# Interface edits in a minibinder against a Bacillales phosphate transport regulator

A lone tyrosine, the only aromatic ring of its kind at a largely acidic, helical site, marked one end of the surface where a 73-residue minibinder was modelled on a phosphate transport regulator from Bacillales. Every structure and binding verdict here came from computation, not from experiment.

Target sequence: MFKKRKDTDFLQLLLQSAENALNGARLFRQAMEGAAPPSNYLDPIKSLESEGDRITHRIYRGLAQVFITPLDREDILELAVRIDDVMDGIEASIARFDYMQIEQPNGYMRDFAHVLVESCEHIVEAFRLLARKKYLQIREHTVRINDLENEADRLMREGIRDIFTKPSDPYRDFKLKELYERLEETTDCCEDVADILESVVLKYA

Starting binder sequence: EAEFLRMIRPVNAESRAAARRFLGEHAALEAAGGDDDEEKQDRAFRRFRARMDELLRRRLRIRKGLKRYRRSQ

Predicted starting complex, target first:
Amino acid sequence: MFKKRKDTDFLQLLLQSAENALNGARLFRQAMEGAAPPSNYLDPIKSLESEGDRITHRIYRGLAQVFITPLDREDILELAVRIDDVMDGIEASIARFDYMQIEQPNGYMRDFAHVLVESCEHIVEAFRLLARKKYLQIREHTVRINDLENEADRLMREGIRDIFTKPSDPYRDFKLKELYERLEETTDCCEDVADILESVVLKYA
Amino acid sequence: EAEFLRMIRPVNAESRAAARRFLGEHAALEAAGGDDDEEKQDRAFRRFRARMDELLRRRLRIRKGLKRYRRSQ
């Protein structure tokens, strides 16, 4: 029987990665609500993206060093990657304000940010419950995350409809369409995390 | 939702296979050791990440396809 390394707590690392993504989403919401220019949020959100990468590396390095894990190794690795996809999407979204020269957030972007924050809040709570082995309670959060992605899809479709109904400068229209699609794609990543969590619940509930 | 899970099952199987392959490569590199071990592990992880990104895009297309179908009902 091999001893588990005390400092490699995979469920806690997954929770820390989820909390890191939530911090990114909250900064993104501040930017979309106009608290400061979006350019002020580039470096802080990039730092959180780097922290998410570091947590992911710590997870997969730990998986090679232990024989007993709290979940299937594949599940741990897939969850880590998909949470990192959420953080990457948040960073990619704010970065577009810089290199695409998007001057100001609009109402759609603000609404996306609210959806994203709530989705990440439910992801964090789901990982808290997972760590406490409260598997059946996770479902309320995964259901809500799925509903929030449907709302994000609606926001994207409405934003794109406005572009084609009231077309303007093609570069402006392109920037908005690209950002709306990226934001909805990021909420799809949140739904992917929820889908994996439901699969895990089915194994252990 | 159940229809999504059925349609997505092959993509999920590919994701798990990619994860299993990476874990085997990572364990082999750890056992072998060496001065450039970290660089080899990083390259293996990047190949795995690239595969996961490809599979993510396939999952997104399937999910969007199902949503368009359901909206048309």
């Amino acid at each position: 029987m091999f001893k588990k390394r005390k400092d490699t707590d995979f469920l806690q690392l997954l929770l820390q990665s989820a909390e890191n993504a939530l911090n990114g989403a909250r900064l993104f919401r501040q930017a979309m609500e106009g608290a400061a220019p979006p350019s002020n949020y580039l470096d802080p959100i990039k730092s959180l993206e780097s922290e998410g990468d570091r947590i992911t590396h710590r997870i997969y390095r730990g998986l090679a060093q232990v024989f007993i894990t709290p979940l299937d190794r594949e599940d741990i690795l897939e969850l880590a990657v998909r949470i990192d996809d959420v953080m990457d999407g948040i960073e990619a979204s704010i970065a577009r304000f810089d290199y695409m020269q998007i001057e100001q957030p609009n109402g759609y972007m603000r609404d996306f940010a609210h959806v994203l924050v709530e989705s990440c809040e439910h992801i964090v709570e789901a990982f808290r419950l997972l760590a406490r082995k409260k598997y059946l309670q996770i479902r309320e959060h995964t259901v809500r995350i799925n509903d929030l992605e449907n709302e994000a899809d609606r926001l994207m479709r409405e934003g794109i409809r406005d572009i084609f109904t009231k077309p303007s400068d093609p570069y402006r229209d392109f920037k908005l369409k690209e950002l709306y699609e990226r934001l909805e794609e990021t909420t799809d990543c949140c739904e992917d995390v929820a889908d994996i969590l439901e699969s895990v619940v089915l194994k252990y509930a | 939702e159940a229809e999504f899970l059925r349609m997505i099952r092959p993509v999920n199987a590919e994701s798990r296979a990619a994860a299993r392959r990476f874990l085997g490569e990572h364990a082999a590199l750890e056992a072998a050791g060496g001065d450039d071990d970290e660089e080899k592990q990083d390259r293996a992880f990047r190949r795995f990440r690239a595969r996961m990104d490809e599979l993510l895009r396939r999952r997104l297309r399937i999910r969007k396809g199902l949503k368009r179908y359901r909206r048309s009902q």

In the starting model, the binder's two helices set hydrophobic side chains against target Tyr60, Leu63, Leu77 and Val81, while arginines and lysines reached the surrounding carboxylates. Each design below was made from, and compared with, the best design up to that point, called the reference. All edits refer to binder positions.

## 1. p.Leu23Asn

With p.Leu23Asn, the design scored far below the reference. Binder Leu23, on the first helix, had nestled among target Leu63, Arg73, Glu74 and Leu77, whereas the asparagine variant could not be placed reliably. A polar amide was probably a poor substitute in a niche lined by leucines and the carbon stems of charged residues. Leucine stayed.

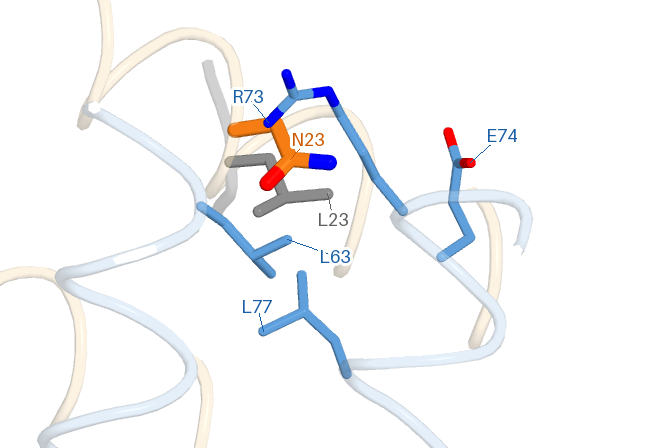
Close-up of p.Leu23Asn, with the old side chain in gray, the new one in orange, and target Leu63, Arg73, Glu74 and Leu77 in blue. The close-ups each come from a single predicted structure, whose polar contacts are dashed; some don't hold up in repeat predictions, and the text doesn't count them.

## 2. p.Arg59Val

The predicted effect of p.Arg59Val was strongly negative, and the edit was dropped. From the second helix, binder Arg59 had rested against target Asp192 and formed salt bridges with it and Asp195. No dependable model of the new complex emerged, but valine has neither the charge nor the reach for those pairings, which plausibly explained the loss.

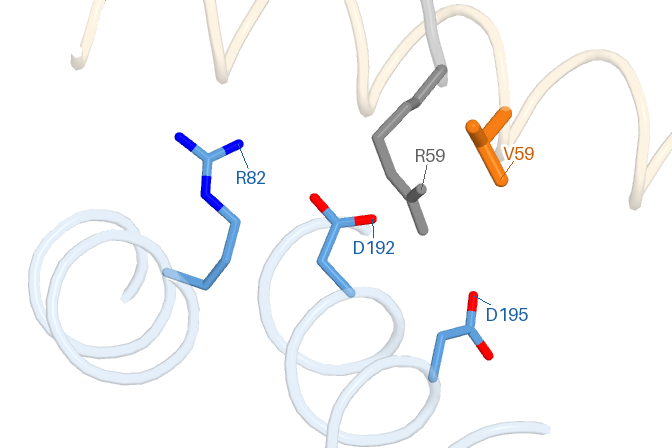
The p.Arg59Val edit beside target Arg82, Asp192 and Asp195.

## 3. p.Glu38Ser

The p.Glu38Ser design scored about level with the reference. Binder Glu38, early in the second helix, had only grazed target Arg61, and serine formed a hydrogen bond with it. At the rim of an interface such a bond competes with water and may be worth little. The edit was not kept.

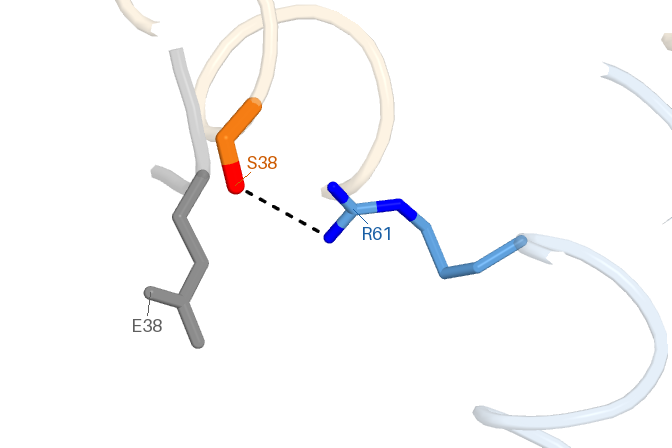
The p.Glu38Ser edit and target Arg61.

## 4. p.Arg63Glu

The charge reversal p.Arg63Glu was computed to be neutral and was not carried forward. Binder Arg63, on the second helix, had formed salt bridges with target Asp188, Glu191, Asp192 and Asp195. Glutamate gave these up and sat near the like charges of target Glu149, Asp188 and Glu191.

Elsewhere, binder Ser15 gained a hydrogen bond to target Glu78 as binder Arg16 lost its backbone bond to that residue, and binder Phe45 reached target Val81. These shifts did not clearly explain why the reversal was tolerated.

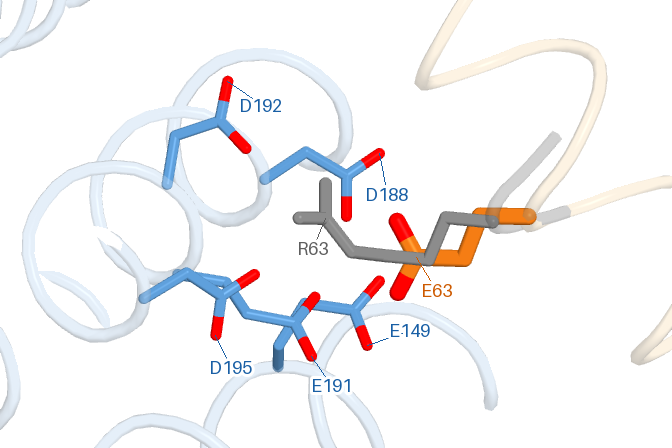
The p.Arg63Glu edit among target Glu149, Asp188, Glu191, Asp192 and Asp195.

## 5. p.Phe22Arg

The p.Phe22Arg edit was predicted to impair binding severely. The ring of binder Phe22, on the first helix, had lain against target Tyr60 and Leu77, and with arginine the binder's placement became uncertain. The likely cost was trading a flat hydrophobic surface for a charge that is hard to bury. Phenylalanine was retained.

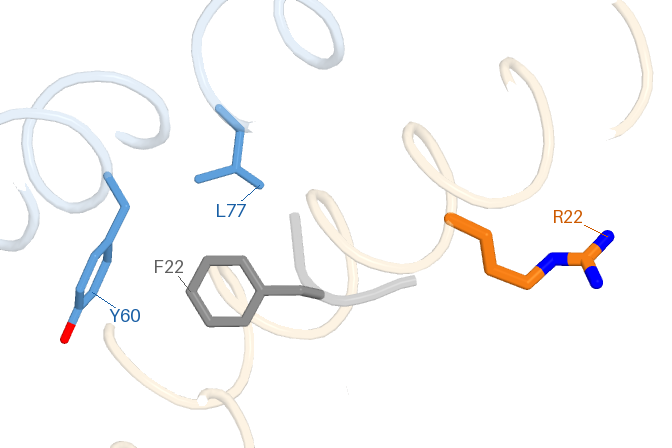
The p.Phe22Arg variant laid onto the pose of the reference, with target Tyr60 and Leu77.

## 6. p.Arg49Tyr

For p.Arg49Tyr, the predicted effect was negligible, so the reference stood. Binder Arg49, midway along the second helix, had touched target Val81 and paired with Asp84, Asp85 and Asp88. Tyrosine leaned on target Val81, Asp84 and Asp85 and hydrogen-bonded to the same aspartates as arginine had paired with, while binder Arg16 lost its salt bridge to target Asp72. Added packing and hydrogen bonds apparently made up for the missing charge.

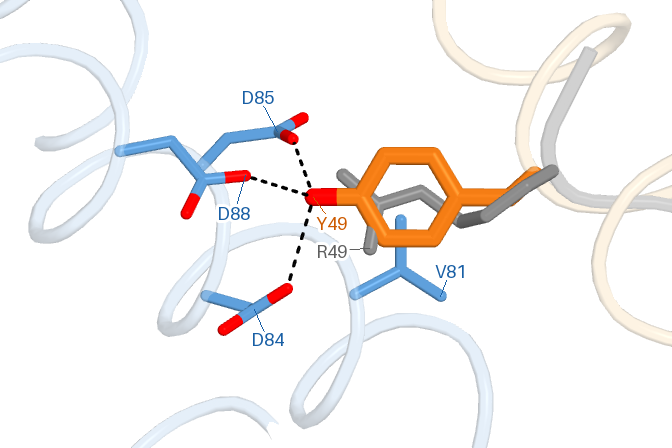
The p.Arg49Tyr edit facing target Val81, Asp84, Asp85 and Asp88.

## 7. p.Glu38Ile

Predicted binding was essentially unchanged by p.Glu38Ile, which was set aside. Where glutamate had brushed target Arg61, isoleucine found no lasting partner, and binder Arg16 lost its salt bridge to target Asp72. With acidic, small polar and hydrophobic side chains all scoring alike, binder position 38 seemed to contribute little.

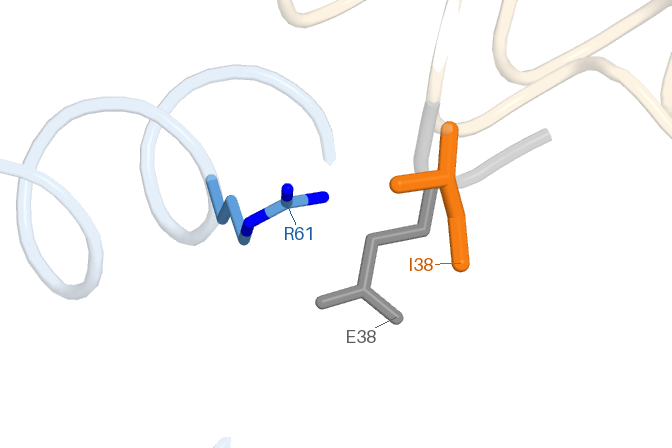
The p.Glu38Ile edit shown with target Arg61.

## 8. p.Asp53His

The design carrying p.Asp53His scored on a par with the reference and did not replace it. On the second helix, binder Asp53 had sat close to the like charge of target Asp85, and histidine hydrogen-bonded to that residue instead. Binder Arg49 gained a salt bridge with the target's own Asp53 but left target Val81, which binder Phe45 now touched. Binder Arg16 lost its backbone hydrogen bond to target Glu78. The gains and losses may have cancelled.

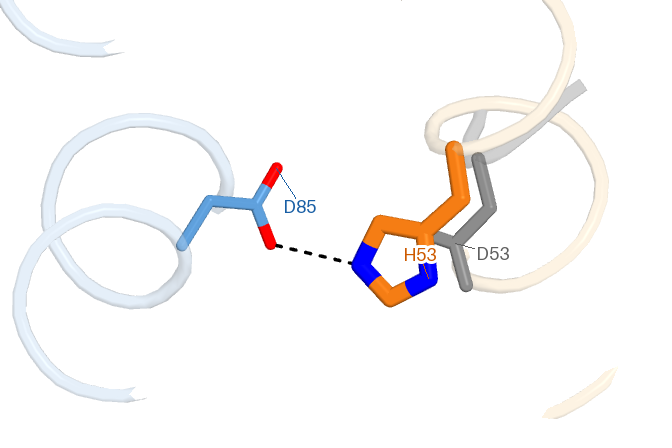
The p.Asp53His edit next to target Asp85.

## 9. p.Leu23Tyr

The p.Leu23Tyr edit was computed to be highly unfavorable and was discarded. Leucine had fitted against target Leu63, Arg73, Glu74 and Leu77, but tyrosine yielded no trustworthy arrangement of the complex. Its larger, hydroxyl-bearing ring may not have fitted. Together with the asparagine result, this suggested a niche selective for both size and hydrophobicity.

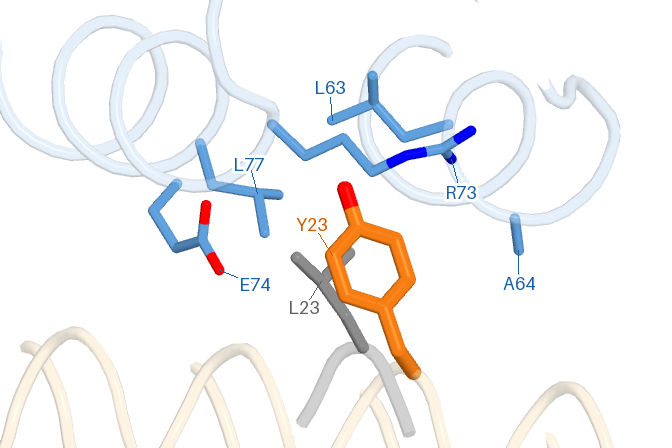
The p.Leu23Tyr edit among target Leu63, Ala64, Arg73, Glu74 and Leu77.

## 10. p.Asp53Gln

With p.Asp53Gln, the predicted effect was neutral, and aspartate remained. Glutamine, like histidine, replaced the charge repulsion with a hydrogen bond to target Asp85. Binder Glu38 gained a backbone hydrogen bond to target Arg61 and binder Phe45 met target Val81, while binder Arg16 lost its backbone bond to target Glu78. Since neither replacement helped, the repulsion had probably cost little.

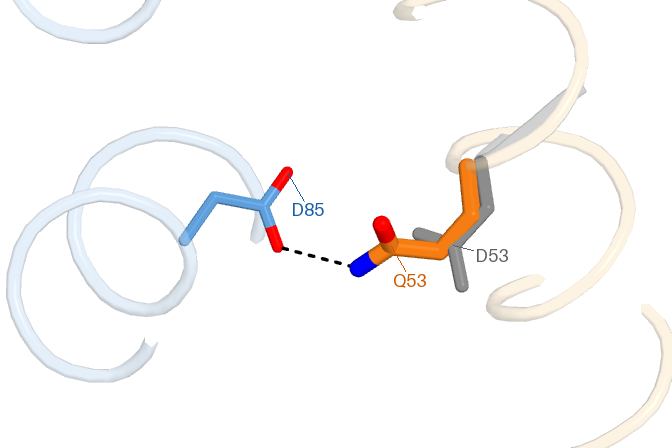
The p.Asp53Gln edit and target Asp85.

## 11. p.Leu60Tyr

The p.Leu60Tyr design scored above the reference and took its place. Binder Leu60, on the second helix, had rested on target Glu185 and Asp188. Tyrosine preserved those contacts and extended to target Glu184, adding both packing and a hydrogen bond, although binder Arg16 lost its backbone bond to target Glu78. A ring tipped with a hydrogen-bond donor likely suited this acidic surface better than a purely aliphatic chain.

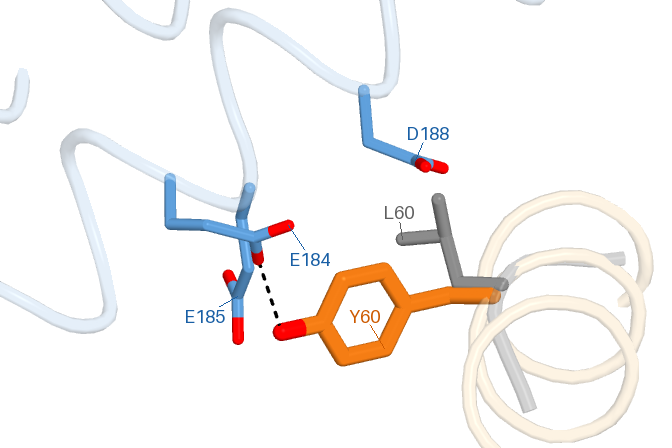
The p.Leu60Tyr edit beside target Glu184, Glu185 and Asp188.

## 12. p.Gln41Trp

Added to the new reference, p.Gln41Trp was predicted to impair binding and was not kept. Binder Gln41, early in the second helix, had hydrogen-bonded to target Arg61. Tryptophan instead spread over target Tyr60, Arg61 and Ala64, and binder His26 lost both its packing against target Tyr60 and its hydrogen bond to that residue's backbone. The bulky indole may have displaced more useful contacts than it supplied.

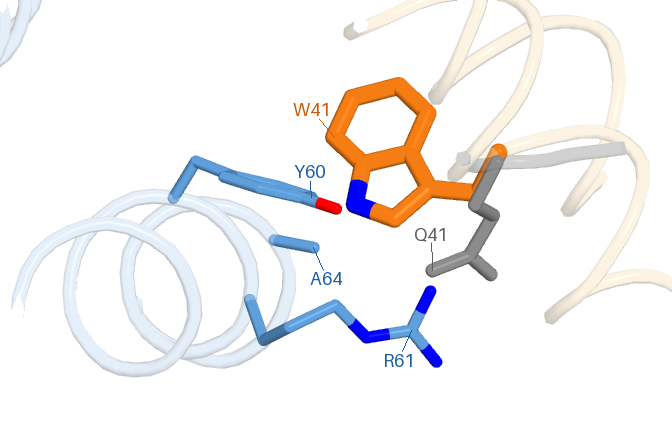
The p.Gln41Trp edit with target Tyr60, Arg61 and Ala64.

## 13. p.Gln41Ser

The p.Gln41Ser design scored much the same as the reference, which stayed in place. Serine gave up the hydrogen bond to target Arg61 and only skimmed target Tyr60. That bond therefore seemed dispensable, pointing to bulk as the likelier problem with tryptophan.

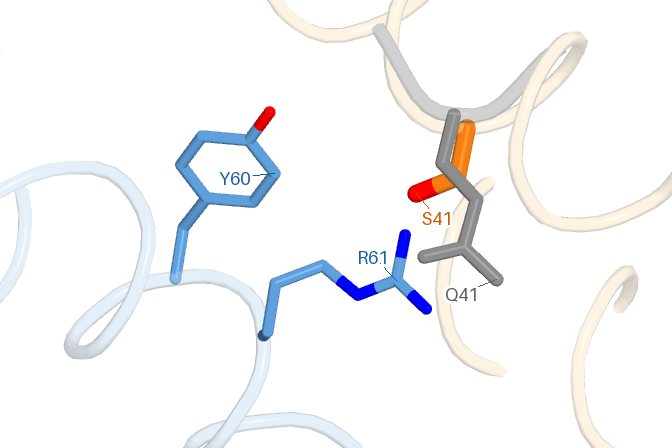
The p.Gln41Ser edit near target Tyr60 and Arg61.

## 14. p.Arg49Val

The predicted effect of p.Arg49Val was negative, so arginine was retained. It had reached target Val81, Asp84, Asp85 and Asp88, whereas valine held no consistent contact with the target. Given that tyrosine was tolerated earlier, the position appeared to need length and a polar tip more than a positive charge as such.

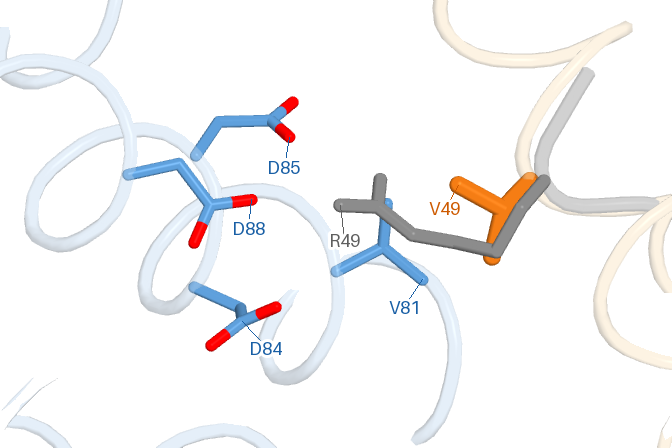
The p.Arg49Val edit opposite target Val81, Asp84, Asp85 and Asp88.

## 15. p.Leu56Arg

With p.Leu56Arg, the design scored far above the reference, and the edit was carried forward. Binder Leu56, on the second helix, had lain against target Arg82 and Cys189. Arginine instead ran alongside target Asp85 and formed a salt bridge with Glu185.

On the binder's first helix, Leu23 lost contact with target Glu74, and His26 lost its contact with target Ala64 and its hydrogen bond to the backbone of target Tyr60. Placing a long cationic side chain between acidic residues probably outweighed those losses.

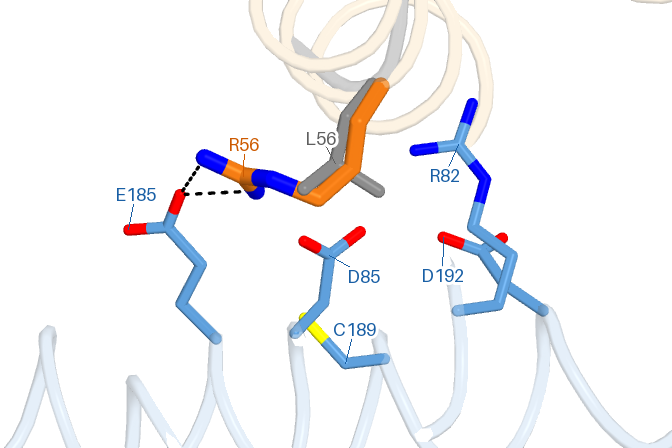
The p.Leu56Arg edit among target Arg82, Asp85, Glu185, Cys189 and Asp192.

## The resulting design and the target's preferences

The best design overall was p.Leu56Arg/p.Leu60Tyr, which scored far above the start and had a confidently predicted interface.

Final binder sequence: EAEFLRMIRPVNAESRAAARRFLGEHAALEAAGGDDDEEKQDRAFRRFRARMDELRRRRYRIRKGLKRYRRSQ

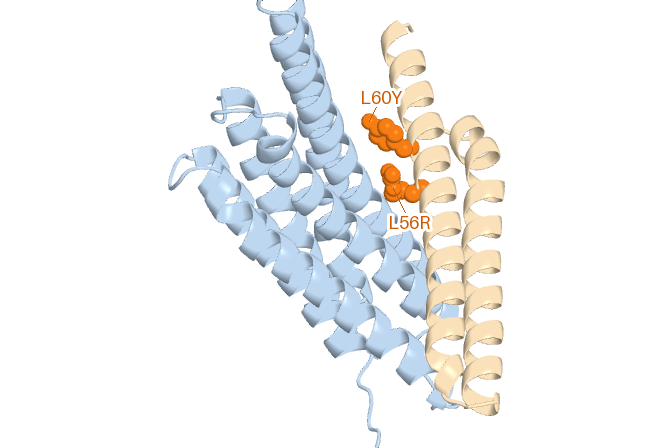
The whole final complex, with the target in pale blue, the binder in pale orange and the p.Leu56Arg/p.Leu60Tyr side chains as orange spheres.

The predictions favored a hydrophobic anchor, with binder Phe22 and Leu23 fitted against target Tyr60, Leu63 and Leu77. Along the acidic stretch they favored long side chains able to engage carboxylates: arginine at binder positions 56 and 59, tyrosine at 60, and either at 49. Binder Arg16, Arg20, Phe45 and Phe48 also lined the modelled interface, but were never edited.

Not every contact seemed to matter. Binder positions 38 and 53 were indifferent to the replacements tried, 41 accepted serine, and 63 tolerated even a reversed charge. The predictions argued against a charge in place of the ring at 22, a polar or oversized residue at 23, a bulky ring at 41, and a short hydrophobic side chain at 49 or 59.